Client: The target is a bacterial polyketide cyclase, with this sequence: MVQRVDVKVRSDAPPERVYRLAADVSTWPEWSPVLRYEVEREGDANGVGEVRVFHNKGRKVPTREEVVELTPNRRVGYVLLSGLAIRDYRAFIDLAPDGGGTTIRWHSSFEPKVPGTGWFYRRVLRSVIARYAEGLAARAASGN

The starting design is a 63-residue minibinder: SFLEPMNKEQLKSFLYDVDSVRSLYRKRYGDDILNPYKNTPPARNYKRFKRLRKETKRLLKER

How does it sit on the target?

Consultant: The structures and binding effects here are all model predictions, so experiments might show something different. The binder lies against a target helix and nearby loops, where hydrophobic side chains are bordered by arginines. On its first helix, F14, V18 and V21 gather around target F120, D17 pairs with target R59, and Y16 hydrogen-bonds to the backbone of a target loop. On its second helix, F49 and L52 also meet target F120, while N45 and R48 lie near target R123. Binder loop residues F2 and M6 rest around target V114 to W119.

Client: What does S20W do on the first helix?

Consultant: It brings a large predicted gain and becomes the template. Serine touches only target R59, whereas tryptophan also reaches L84, V124 and V128. Its broad ring probably covers a hydrophobic patch that serine leaves open, outweighing the lost contact between binder F14 and target T117.

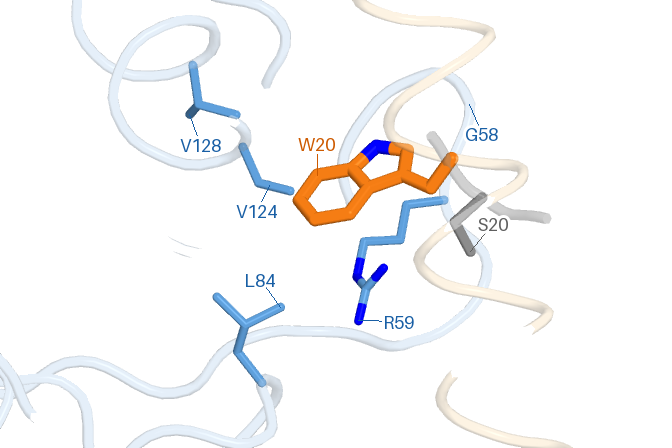
S20W, with the old side chain in gray, the new one in orange, and target G58, R59, L84, V124 and V128 in blue. Here and below, any dashes link polar atoms that lie close in one sampled model; the text counts only contacts that most of the models share.

Client: And W20Y at the same position?

Consultant: Predicted binding is about the same, so W20 stays. Tyrosine gives up target L84 but still lies against R59, V124 and V128, suggesting that another large aromatic ring can do much the same job.

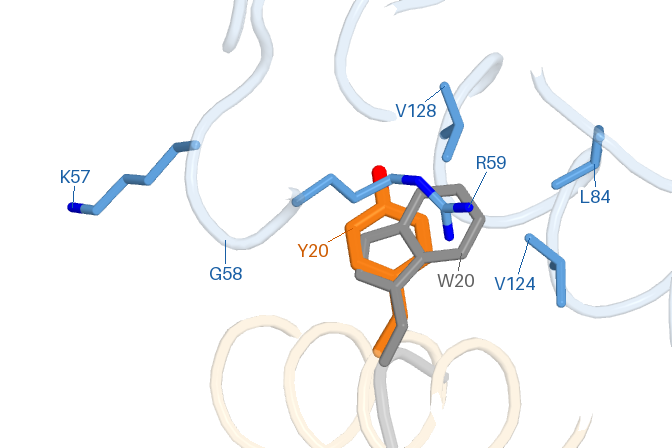
W20Y beside target R59, L84, V124 and V128.

Client: How about N45D, on the second helix?

Consultant: That is a predicted gain, and the template now carries S20W/N45D. Asparagine hydrogen-bonds to target R123; aspartate forms salt bridges with both R123 and R126. It adds negative charge with almost no change in size, which likely suits these neighboring arginines.

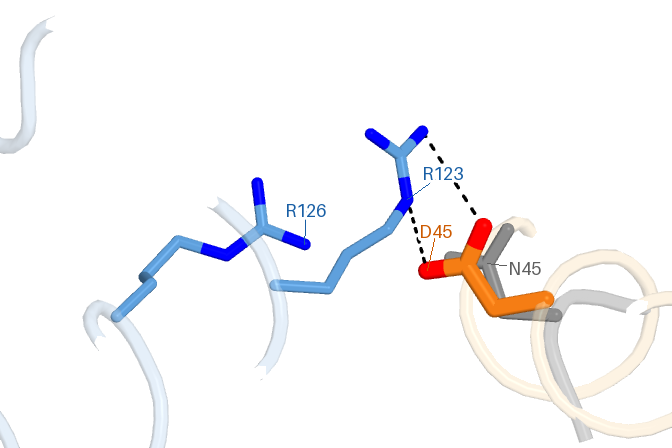
N45D with target R123 and R126.

Client: What happens with D17W?

Consultant: A large predicted loss. Aspartate makes a salt bridge with target R59 and a hydrogen bond to target Y121. Tryptophan touches those residues and newly reaches target L84 and V124, but makes neither polar interaction. The added packing apparently cannot replace them.

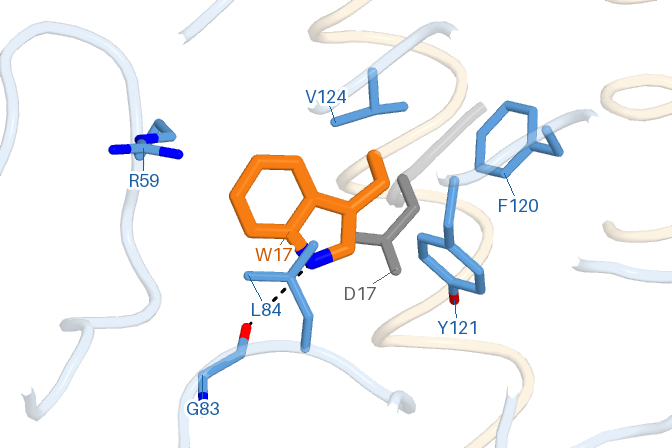
D17W among target R59, L84, F120, Y121 and V124.

Client: And D19E?

Consultant: The prediction hardly moves, so the template keeps D19. Neither acid has a lasting contact with the target, and the mutation preserves the charge.

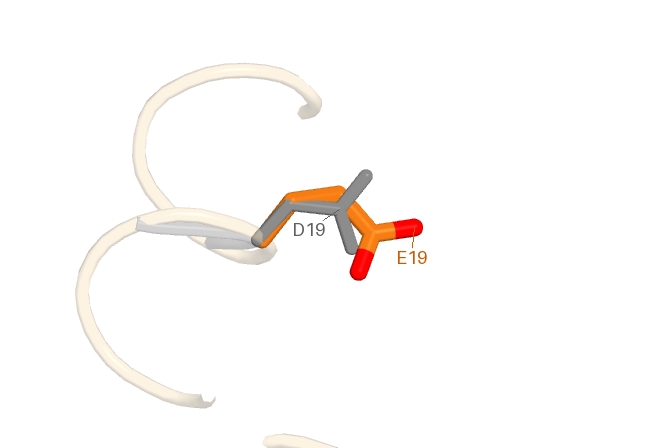
D19E, with no target residue close enough to draw.

Client: What about the same exchange at position 17, D17E?

Consultant: Here it gives a predicted loss. Glutamate keeps the salt bridge with target R59 but loses the hydrogen bond and packing with target Y121. Binder Y16 and L24 also slip off target R59 and S127, respectively. Charge alone seems insufficient: aspartate's shorter reach probably positions its carboxylate for both partners.

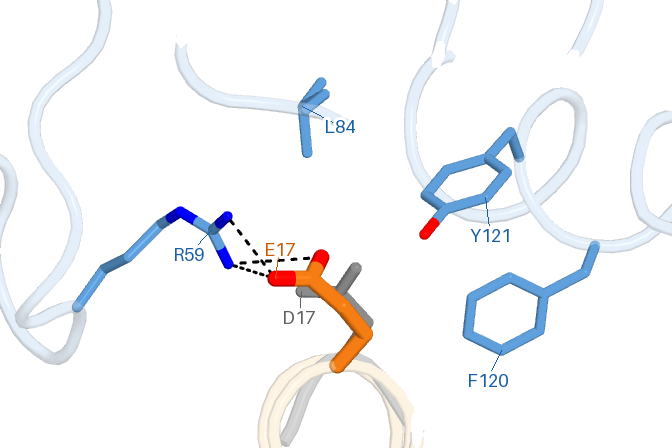
D17E beside target R59, L84, F120 and Y121.

Client: How does E4K fare?

Consultant: It leaves predicted binding essentially unchanged and is not kept. The charge reverses, but this loop position near the binder's N-terminus does not steadily engage the target with either residue.

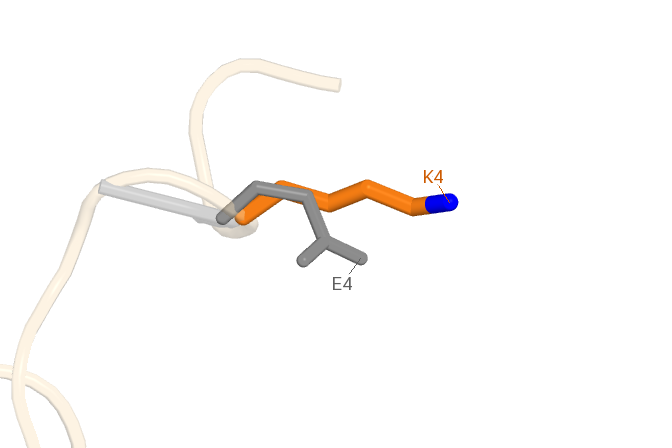
E4K, with no target residue within drawing range.

Client: And Y37S?

Consultant: No appreciable predicted gain or loss, so Y37 remains. It sits in the loop between the binder's helices, where neither the ring nor the small serine holds a contact with the target.

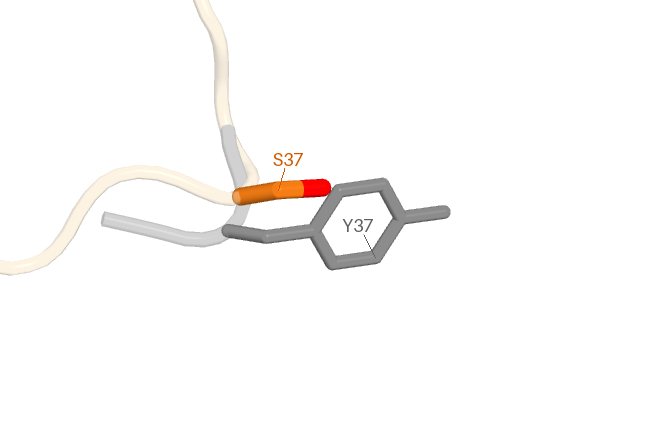
Y37S, with no target residue near enough to show.

Client: What does S13N do?

Consultant: That design is predicted to be level with the template, which stays. Although position 13 is on the first helix, neither serine nor asparagine settles against the target.

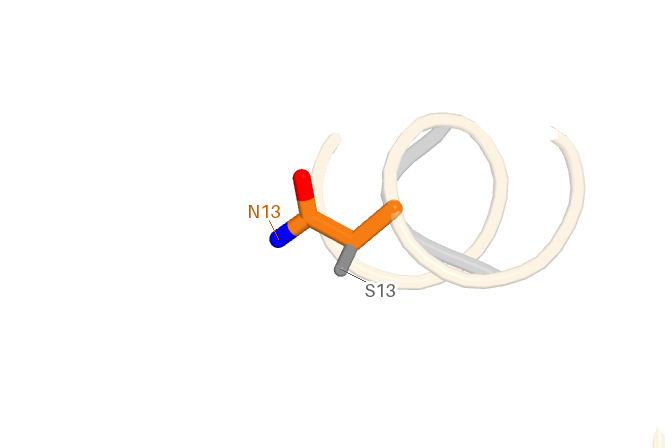
S13N, with no target residue close enough to appear.

Client: What about R28M, farther along that helix?

Consultant: It produces a predicted loss. In the template, arginine forms a salt bridge with target E134; methionine instead rests against target S127 and R131. Binder L24 also leaves target S127, and binder D45 loses its bridge to target R126. A nonpolar side chain may be a poor match for this charged stretch.

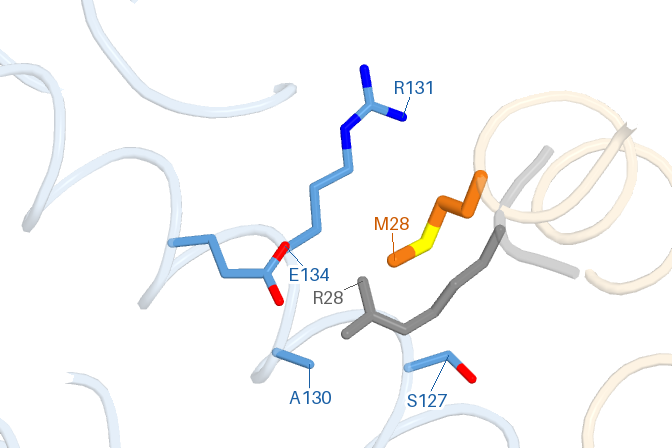
R28M near target S127, A130, R131 and E134.

Client: And reversing the charge with R28E?

Consultant: Predicted binding holds about steady, and R28 stays. Glutamate trades the bridge to target E134 for one to R126, plus a hydrogen bond to S127. Target R126 loses its bridge with binder D45 but gains a hydrogen bond with binder Y29, while binder Y16 and L24 add contacts with target G58 and V128, respectively. These changes may roughly cancel, with either charge finding a partner.

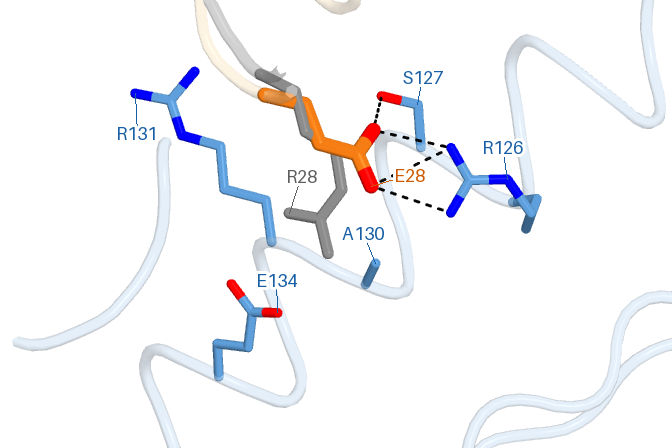
R28E near target R126, S127, R131 and E134.

Client: How does F14Y do?

Consultant: It comes out as a predicted loss. Both rings lie against target F120, but with tyrosine, binder L52 no longer does. The added hydroxyl may disturb the hydrophobic cluster there.

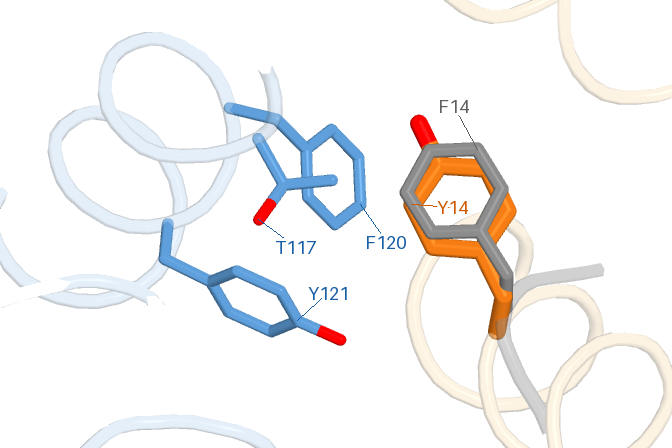
F14Y with target T117, F120 and Y121.

Client: And F14I?

Consultant: Also a predicted loss, so F14 stays. Isoleucine keeps the contact with target F120 and even adds Y121, so the contacts do not explain the result. Phenylalanine's flat, nonpolar ring may simply fit better.

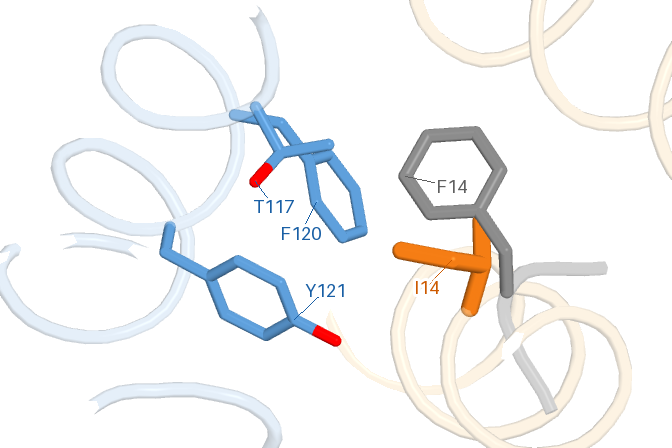
F14I with target T117, F120 and Y121.

Client: What happens with W20A?

Consultant: The predicted loss is large. Alanine only grazes target G58 and R59, giving up L84, V124 and V128. Binder L24 also loses target S127, and binder D45 its bridge to target R126, though binder Y16 gains a backbone hydrogen bond to target R59. Taken with serine and tyrosine, this suggests that position 20 needs enough bulk to span the hydrophobic patch.

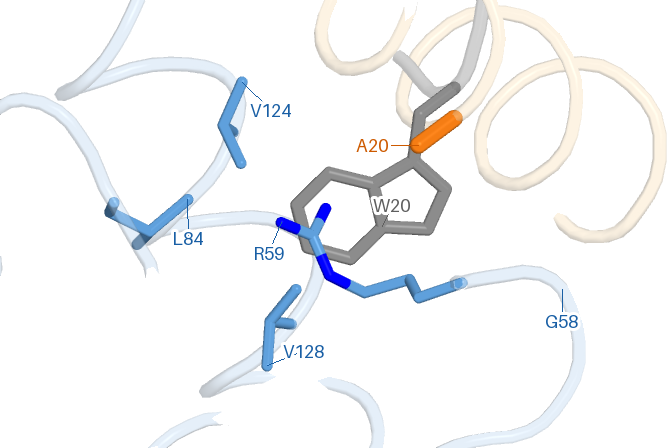
W20A beside target G58, R59, L84, V124 and V128.

Client: What about Y16T?

Consultant: There is little predicted change, and the template stands. Tyrosine leans on target R59 and hydrogen-bonds to the backbone of K60. Threonine drops that bond but touches target R59 and V61, while binder W20 picks up target N56. This target loop seems to accept more than one arrangement.

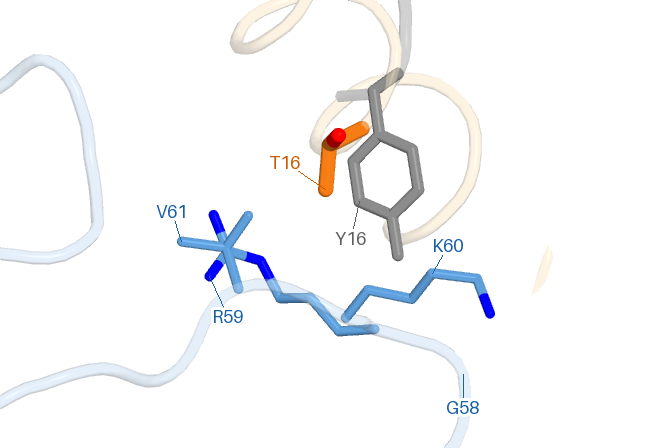
Y16T alongside target G58, R59, K60 and V61.

Client: And V21Y?

Consultant: That mutation causes a large predicted loss. Valine sits against target F120 and V124, and tyrosine keeps only F120. Binder D17, L24 and D45 lose contacts with target F120, S127 and R126, respectively, although binder F14 and R28 gain others. The ring is probably too large for this spot and shifts the surrounding interface.

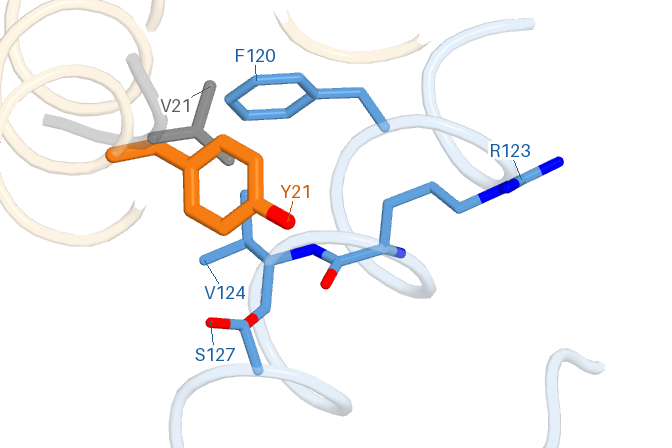
V21Y among target F120, R123, V124 and S127.

Client: What does Y25L do, a turn farther along?

Consultant: It leads to a large predicted loss. In the template, tyrosine lies against target R123, while leucine has no stable target contact. Binder D45 loses its packing with target R123 and its bridge to R126, and binder L24 leaves target S127. Binder F14 regains target T117, apparently to little benefit.

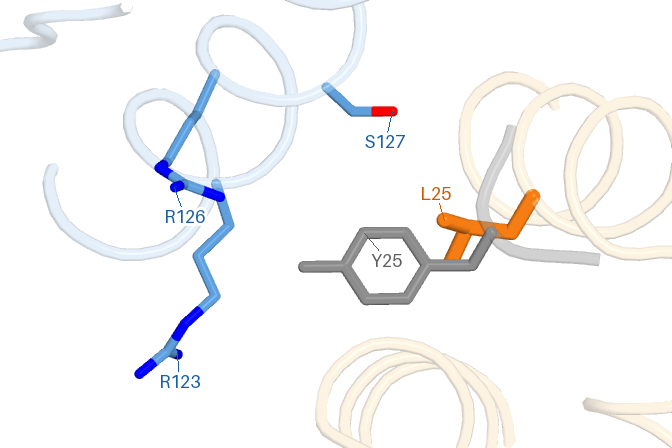
Y25L near target R123, R126 and S127.

Client: And a polar residue there, Y25Q?

Consultant: Again a large predicted loss, so Y25 stays. Glutamine gives up target R123 and merely brushes S127, and binder D45 again loses target R126. Since both a nonpolar and a polar replacement share this effect, the tyrosine ring may help arrange the target's arginines around D45.

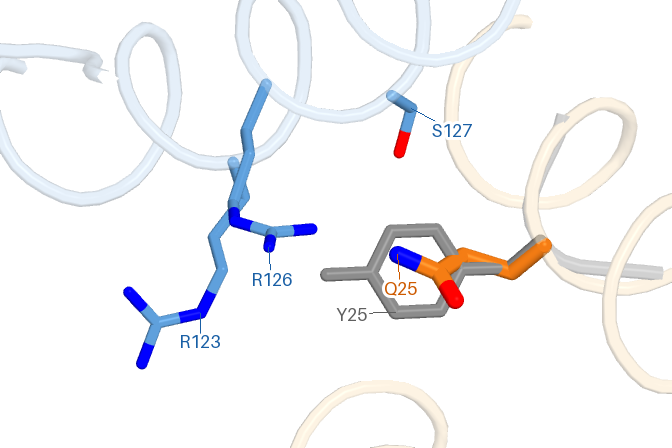
Y25Q near target R123, R126 and S127.

Client: How does Y16E fare?

Consultant: It is roughly neutral in the predictions and is not carried forward. Glutamate keeps the hydrogen bond to the backbone of target K60, resting against K60 and V61 in place of R59, and binder W20 gains target N56. Despite the basic residues nearby, the new acid forms no salt bridge.

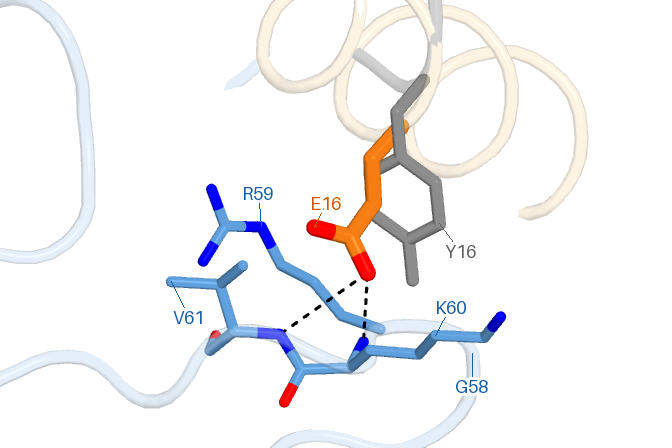
Y16E alongside target G58, R59, K60 and V61.

Client: Which design is best overall?

Consultant: S20W/N45D, a large predicted gain over the start, with a confidently modelled interface. Its sequence is: SFLEPMNKEQLKSFLYDVDWVRSLYRKRYGDDILNPYKNTPPARDYKRFKRLRKETKRLLKER

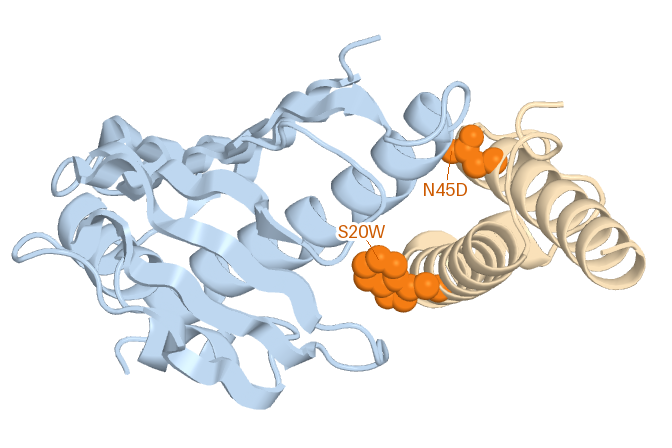
The whole final complex, with the target in pale blue, the binder in pale orange, and the S20W/N45D side chains as orange spheres.

Client: So what does this target want from a binder?

Consultant: The predictions favor closely fitted hydrophobic packing, flanked by acids that meet the target's arginines. Binder position 20 does best with a large aromatic, tryptophan or tyrosine, over target V124 and V128. Around target F120, the preferred binder residues are phenylalanine at 14 and compact valine at 21. Binder V18, F49 and L52 join that cluster, though no mutation tests them.

For the polar contacts, the predictions favor aspartate at binder position 17, reaching target R59 and Y121, and aspartate at 45, pairing with target R123 and R126. Tyrosine at 25 appears to support that pairing, and position 28 does better with arginine or glutamate than with methionine.

They disfavor a small residue at 20, a bulky ring at 17 or 21, a longer acid at 17, tyrosine or isoleucine at 14, and removal of the ring at 25. Binder position 16 tolerates varied side chains, and the mutations at 4, 13, 19 and 37, which lack steady target contacts, offer no predicted gain.